# Edits to a helical minibinder against an EXPERA domain-containing protein

The target was an EXPERA domain-containing protein from Chaetothyriales.

Target sequence: MTTTSTTKTAMSGASTTPPPQSSWPYFSSRSFALHAIPVSYALAYPPHIYVLGKLMSTSTSSTAHAFTNMVPRVNLERLGPSLPKATTDMLWRARGCHLNALEGFPLFAAAMIAGTCTSLPTRDLNICAAEYLTARVVYSVLYMTVRSEAASYLRSAVYFYSVGIPFYVLWKAGWKVAAGATQDTNNSQDGIKGETKKF

Starting binder sequence: SLAYEMASFLIQMIPGLVAEKYPSNEPVLKIAVAAFKAARDVFRKAADETGSEELKALGDLDQSNVDELEKRIDELRQ

All structures and effects on binding described here came from computation, not from experiment.

## Helix 1 and nearby positions

The first design put methionine in place of binder Ala19, which grazed target Trp24, and glycine in place of Ser24, a binder loop residue with no lasting contact. It scored below its parent, the best design so far, which was kept until another outscored it. Met19 rested against Trp24, but the binder shifted and lost contacts with target Pro38 and Tyr26. Either edit could have caused the shift.

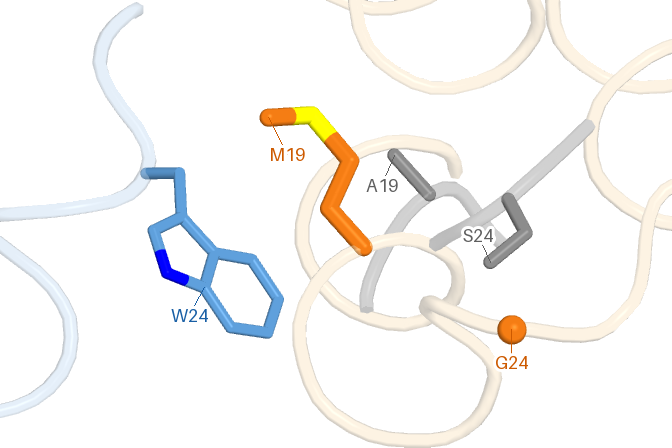
Methionine in place of Ala19 and glycine in place of Ser24, with target Trp24; close-ups show old side chains in gray, new ones in orange and target residues in blue. In every panel, a dashed line is a polar contact in that particular model; a bond that most other predictions lack is treated as absent in the text.

Next came glycine in place of binder Leu17, which lay against target Ile127, Ala130 and Glu131, and alanine in place of Pro27, a helix 2 residue without steady contacts. The modelled interface deteriorated sharply, and the binder could not be placed reliably. Glycine probably removed useful nonpolar surface and loosened helix 1, although the two edits were not separated.

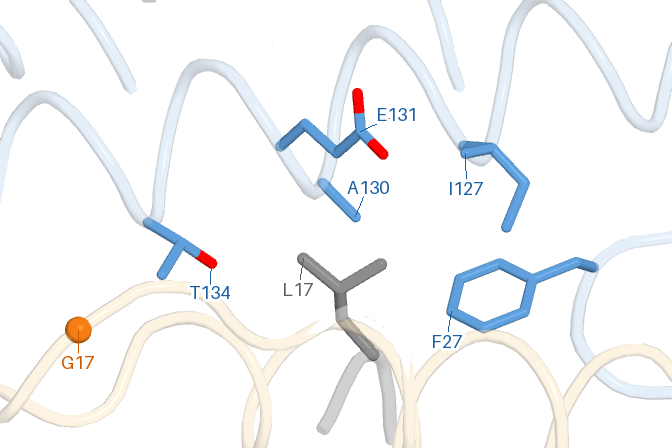
Glycine in place of Leu17, overlaid on the parent's pose, with target Ile127, Ala130 and Glu131.

Binder Glu20 formed a salt bridge with target Arg123 and a hydrogen bond to Trp24, and also touched Phe27. Arginine in place of Glu20 was predicted to be strongly deleterious, leaving no dependable binding arrangement. Reversing the charge presumably turned attraction to Arg123 into repulsion.

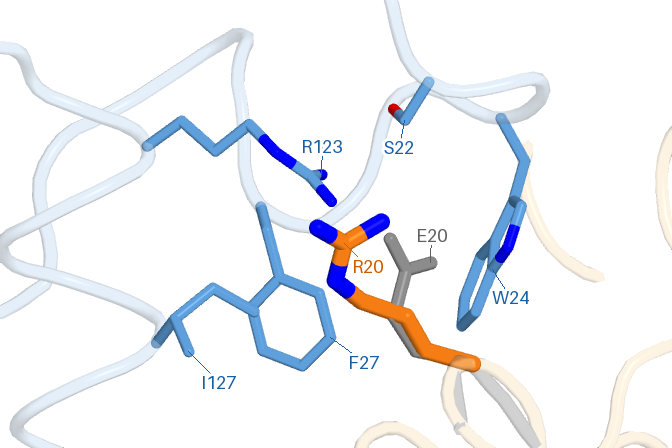
Arginine in place of Glu20, overlaid on the parent's pose, with target Trp24, Phe27 and Arg123.

Glycine in place of binder Met6 removed a side chain that covered target Pro38 and Val39. This design came out far behind in the prediction, with its position on the target uncertain. The early part of helix 1 apparently needed this nonpolar anchor, or a residue more supportive of a helix.

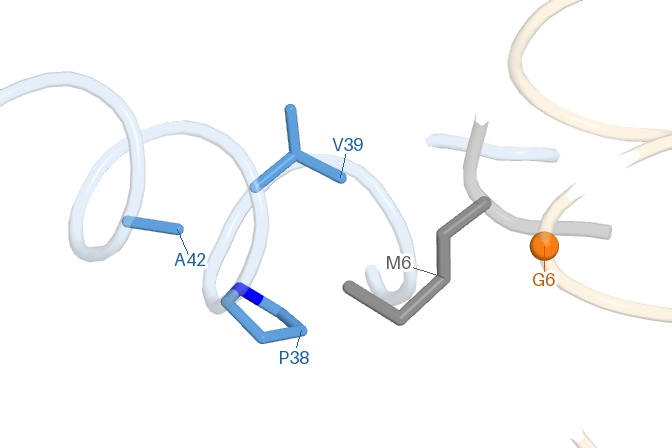
Glycine in place of Met6, with target Pro38, Val39 and Ala42.

Another design combined phenylalanine in place of binder Met13, which contacted target Tyr26 and Ala130, with glycine in place of Leu17, the neighbor of target Ile127, Ala130 and Glu131. It scored far below the parent and yielded no trustworthy complex. Gly17 had already appeared in a similar result, so the ring's own effect was unclear.

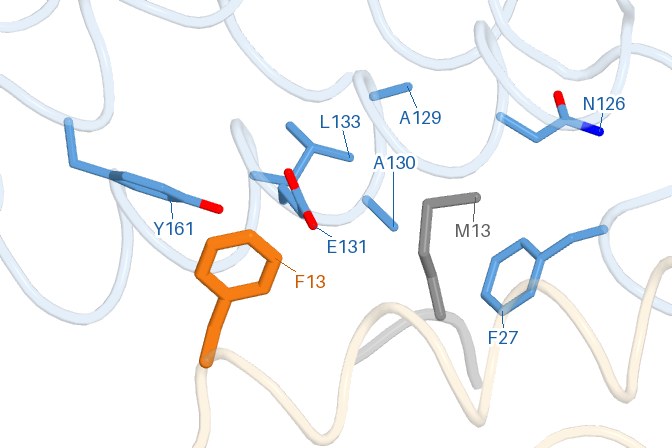
Phenylalanine in place of Met13, overlaid on the parent's pose, with target Phe27, Asn126, Ala129 and Ala130.

Tyrosine in place of binder Met13, again beside target Tyr26 and Ala130, was paired with histidine in place of Glu68, which met target Trp24 from helix 3. The modelled interface deteriorated severely, and no reliable placement emerged. A rigid ring may have fitted poorly where flexible methionine had sat, but His68 could also have contributed.

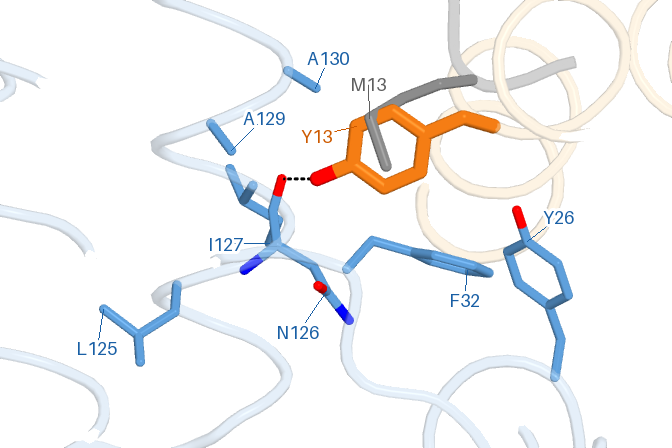
Tyrosine in place of Met13, with target Tyr26, Phe32, Asn126 and Ala130.

## Around target Phe27 and Arg30

The following design had alanine in place of binder Pro15, which made no stable target contact, and leucine in place of Ala57, which just reached target Arg30. The modelled interface improved, and this design became the parent. Leu57 lay against Arg30 and binder Met13 gained target Ala129, while binder Leu61 lost target Phe32. Removing a proline may have regularized helix 1, and leucine could cover the nonpolar stem of the arginine, but neither edit was tested alone.

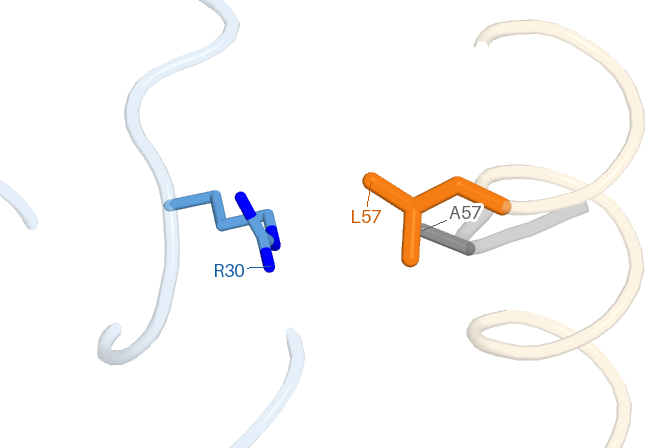
Leucine in place of Ala57, with target Arg30.

In this parent, binder Met13 touched target Tyr26, Phe27, Ala129 and Ala130, and Leu17 touched target Ala130 and Glu131. Phenylalanine in place of Met13 with lysine in place of Leu17 fell far behind in the prediction, without a credible bound position. Any attraction between lysine and Glu131 seemingly could not offset the ring's bulk or the loss of leucine.

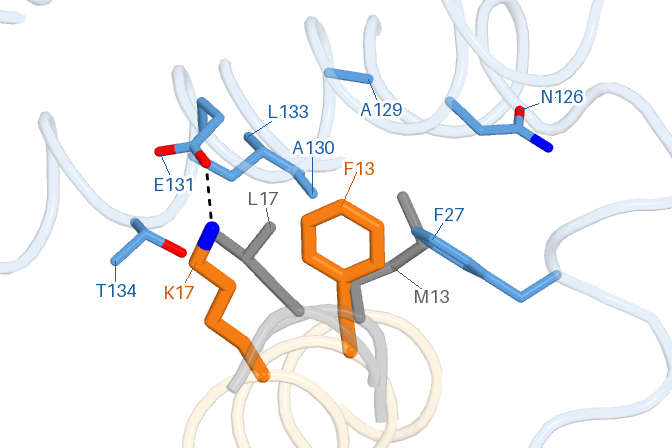
Phenylalanine in place of Met13 and lysine in place of Leu17, with target Phe27, Ala129, Ala130 and Glu131.

Leucine in place of binder Gln12, a hydrogen-bond partner of target Tyr26, was combined with aspartate in place of Gly16, which brushed target Trp24 and Phe27. The pair was predicted to be highly deleterious. The binder moved, bringing Leu12 against target Phe32 and Asp16 against Phe27, while binder Met13 and Phe36 lost Tyr26 and Phe36 also lost Trp24. A charged side chain crowded against these aromatic residues was one plausible cause.

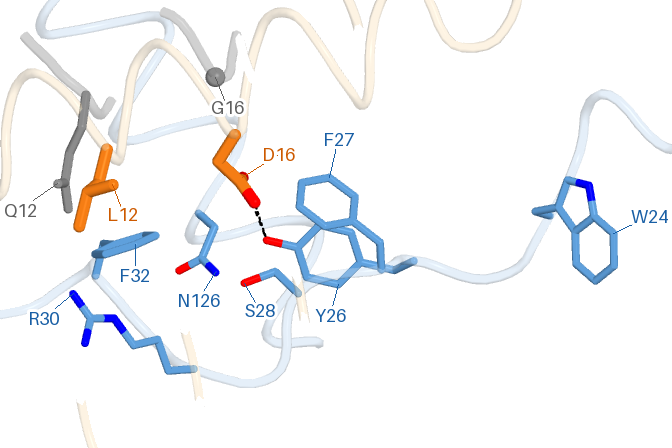
Aspartate in place of Gly16 and leucine in place of Gln12, with target Trp24, Tyr26, Phe27 and Phe32.

Arginine in place of binder Gly16, close to target Trp24 and Phe27, came with isoleucine in place of Leu69, which also contacted Trp24. The design scored far below the parent, and its docking was unresolved. Both results at position 16 suggested little room for a charged side chain, though each involved a second edit.

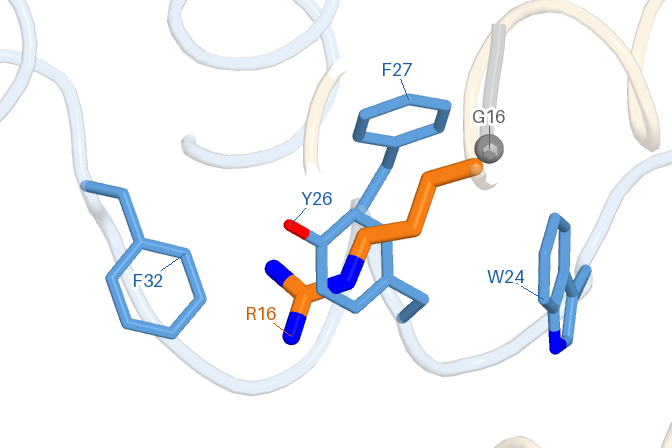
Arginine in place of Gly16, overlaid on the parent's pose, with target Trp24, Tyr26 and Phe27.

## Helix 3 and target Trp24

Asparagine in place of binder Arg72 shortened a side chain that leaned on target Trp24. The edit was predicted to be neutral and was not kept. Asn72 only skimmed target Pro20, suggesting that the arginine's contact had contributed little.

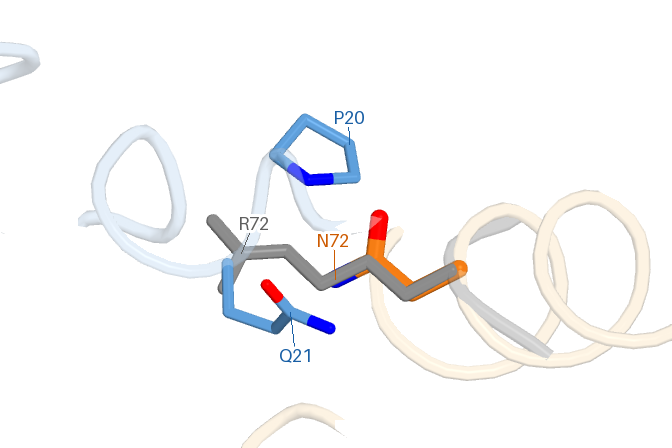
Asparagine in place of Arg72, with the old binder overlaid on the new pose, beside target Pro20 and Gln21.

A further design put isoleucine in place of binder Ala19, now against target Trp24, and tryptophan in place of Glu68, in light contact with target Trp24 and Pro25. It came out level in the prediction, so the parent stayed. Both new residues met Trp24, and Trp68 also covered Pro25. Binder Met13 gained target Phe32 and Leu17 gained Thr134, but binder Leu58 lost Phe32, so gains and losses may have cancelled.

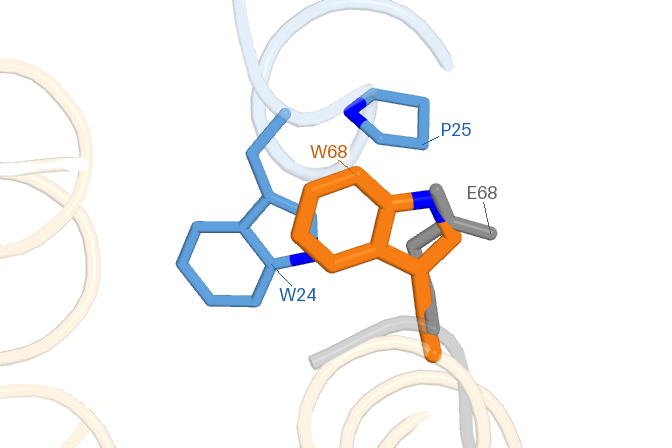
Tryptophan in place of Glu68, with target Trp24 and Pro25.

## Helix 1 against the target helices

Binder Ile14 rested on target Thr134. With asparagine in place of Ile14, the modelled interface deteriorated greatly. Asn14 formed a hydrogen bond to Thr134, but binder Leu10 lost target Val39. The bond probably did not repay the cost of burying a polar group on this largely nonpolar surface.

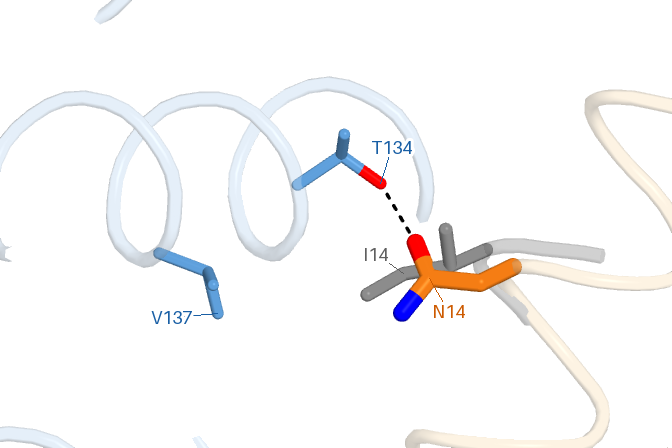
Asparagine in place of Ile14, with target Thr134 and Val137.

Glycine in place of binder Leu10, which contacted target Val39, Leu43, Leu133 and Val137, was tried with alanine in place of Glu75, which had no persistent contact. The design scored about the same as the parent and was set aside. Gly10 hardly reached Val39, while binder Ile14 picked up Leu133 and Met13 traded target Phe27 for Asn126. These neighbors may have compensated, but the contacts did not fully explain the tolerance.

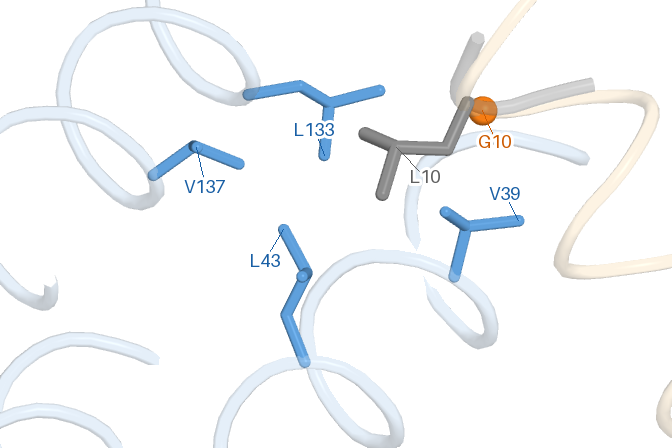
Glycine in place of Leu10, with target Val39, Leu43, Leu133 and Val137.

Alanine in place of binder Leu17 trimmed the side chain facing target Ala130 and Glu131. It came out behind in the prediction. Ala17 made only glancing contacts with target Phe27, Ala130 and Thr134, and the salt bridge from binder Lys21 to Glu131 disappeared. Leucine likely both filled this space and helped hold that charge pair together.

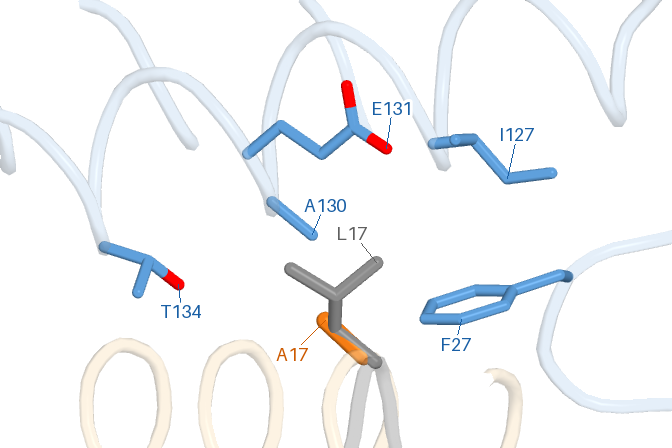
Alanine in place of Leu17, with target Phe27, Ala130, Glu131 and Thr134.

## Around target Tyr26, Phe32 and Trp24

Isoleucine in place of binder Gln12, hydrogen-bonded to target Tyr26, accompanied tryptophan in place of Met13, which sat among target Tyr26, Phe27, Ala129 and Ala130. The edits were predicted to be very deleterious, and no convincing complex resulted. This matched every other design with a ring at position 13, suggesting crowding, although none isolated the effect.

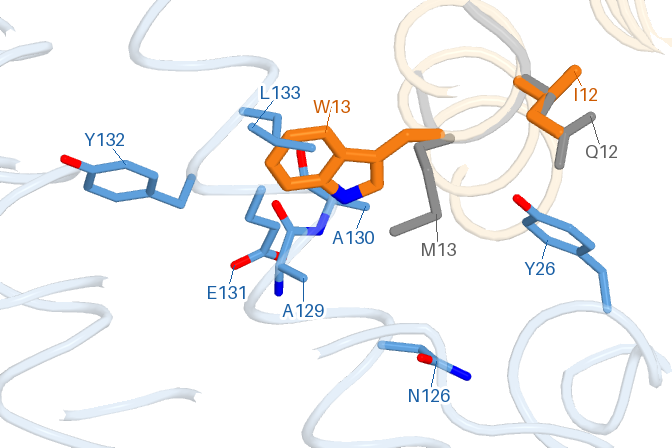
Tryptophan in place of Met13 and isoleucine in place of Gln12, overlaid on the parent's pose, with target Tyr26, Ala129 and Ala130.

Isoleucine in place of binder Phe9 replaced a ring that touched target Phe32, His35, Ala36 and Val39. This design scored above the parent and succeeded it. Ile9 kept Phe32 and Val39, binder Met13 exchanged target Tyr26 and Phe27 for Phe32 and Asn126, and the Gln12 hydrogen bond to Tyr26 was lost. The smaller side chain may have let helix 1 settle more favorably.

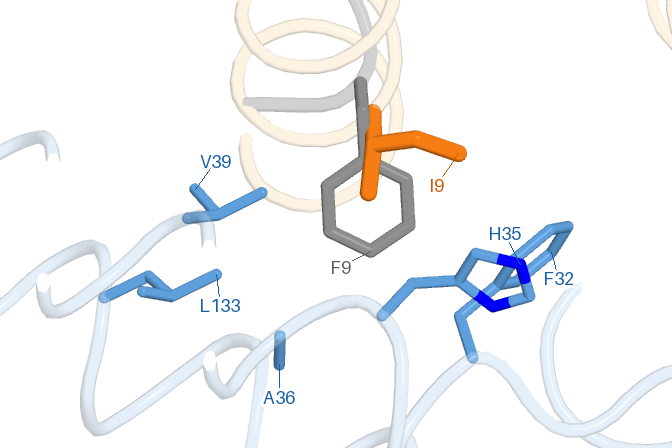
Isoleucine in place of Phe9, with target Phe32, His35, Ala36 and Val39.

Glycine in place of binder Leu61, by then only fringing target Arg30, was combined with tryptophan in place of Glu68, which contacted target Trp24. The modelled interface improved, and both edits were kept. Gly61 had no steady contact, Trp68 lay against Trp24, binder Leu58 gained Arg30, and Ile9 exchanged target Phe32 for His35. Contact between the two tryptophans may have helped, but Trp68 had earlier been part of a neutral pair, so any benefit could have depended on Gly61 or Ile9.

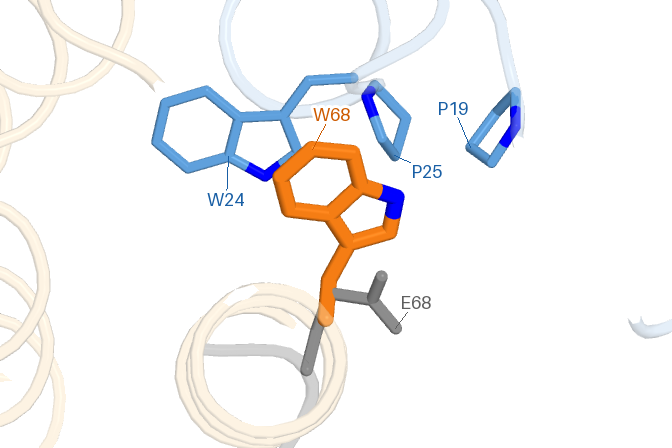
Tryptophan in place of Glu68, with target Pro19, Trp24 and Pro25.

## The resulting binder

That design was the best overall. It carried Ile9, Ala15, Leu57, Gly61 and Trp68, and scored far above the starting binder, with a confidently predicted interface.

Final binder sequence: SLAYEMASILIQMIAGLVAEKYPSNEPVLKIAVAAFKAARDVFRKAADETGSEELKLLGDGDQSNVDWLEKRIDELRQ

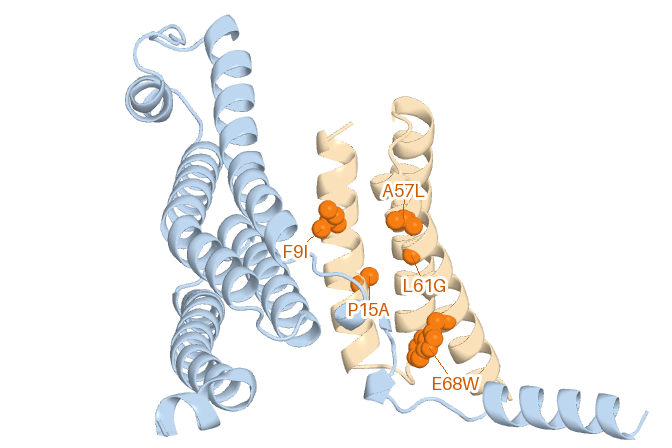
The final complex, with the target in pale blue, the binder in pale orange and side chains that differ from the start as orange spheres.

The predictions favored a helix 1 with medium-sized nonpolar side chains: Met6 against target Pro38, Val39 and Ala42, Ile9 against His35 and Val39, Met13 against Phe32, Asn126, Ala129 and Ala130, Ile14 against Thr134, and Leu17 against Ala130 and Glu131. Binder Leu10 was more dispensable. Beside this strip, they favored an acidic residue at binder position 20, facing target Arg123, and the preferred designs kept Lys21 paired with target Glu131. Binder Phe36, Asn65, Trp68 and Leu69 gathered around target Trp24, while Leu58 covered target Arg30 and Phe32.

The predictions argued against shrinking binder Met6 or Leu17, putting polar asparagine at position 14, or reversing the charge at position 20. On the weaker evidence of paired edits, they also disfavored aromatic rings at position 13 and charged side chains at position 16.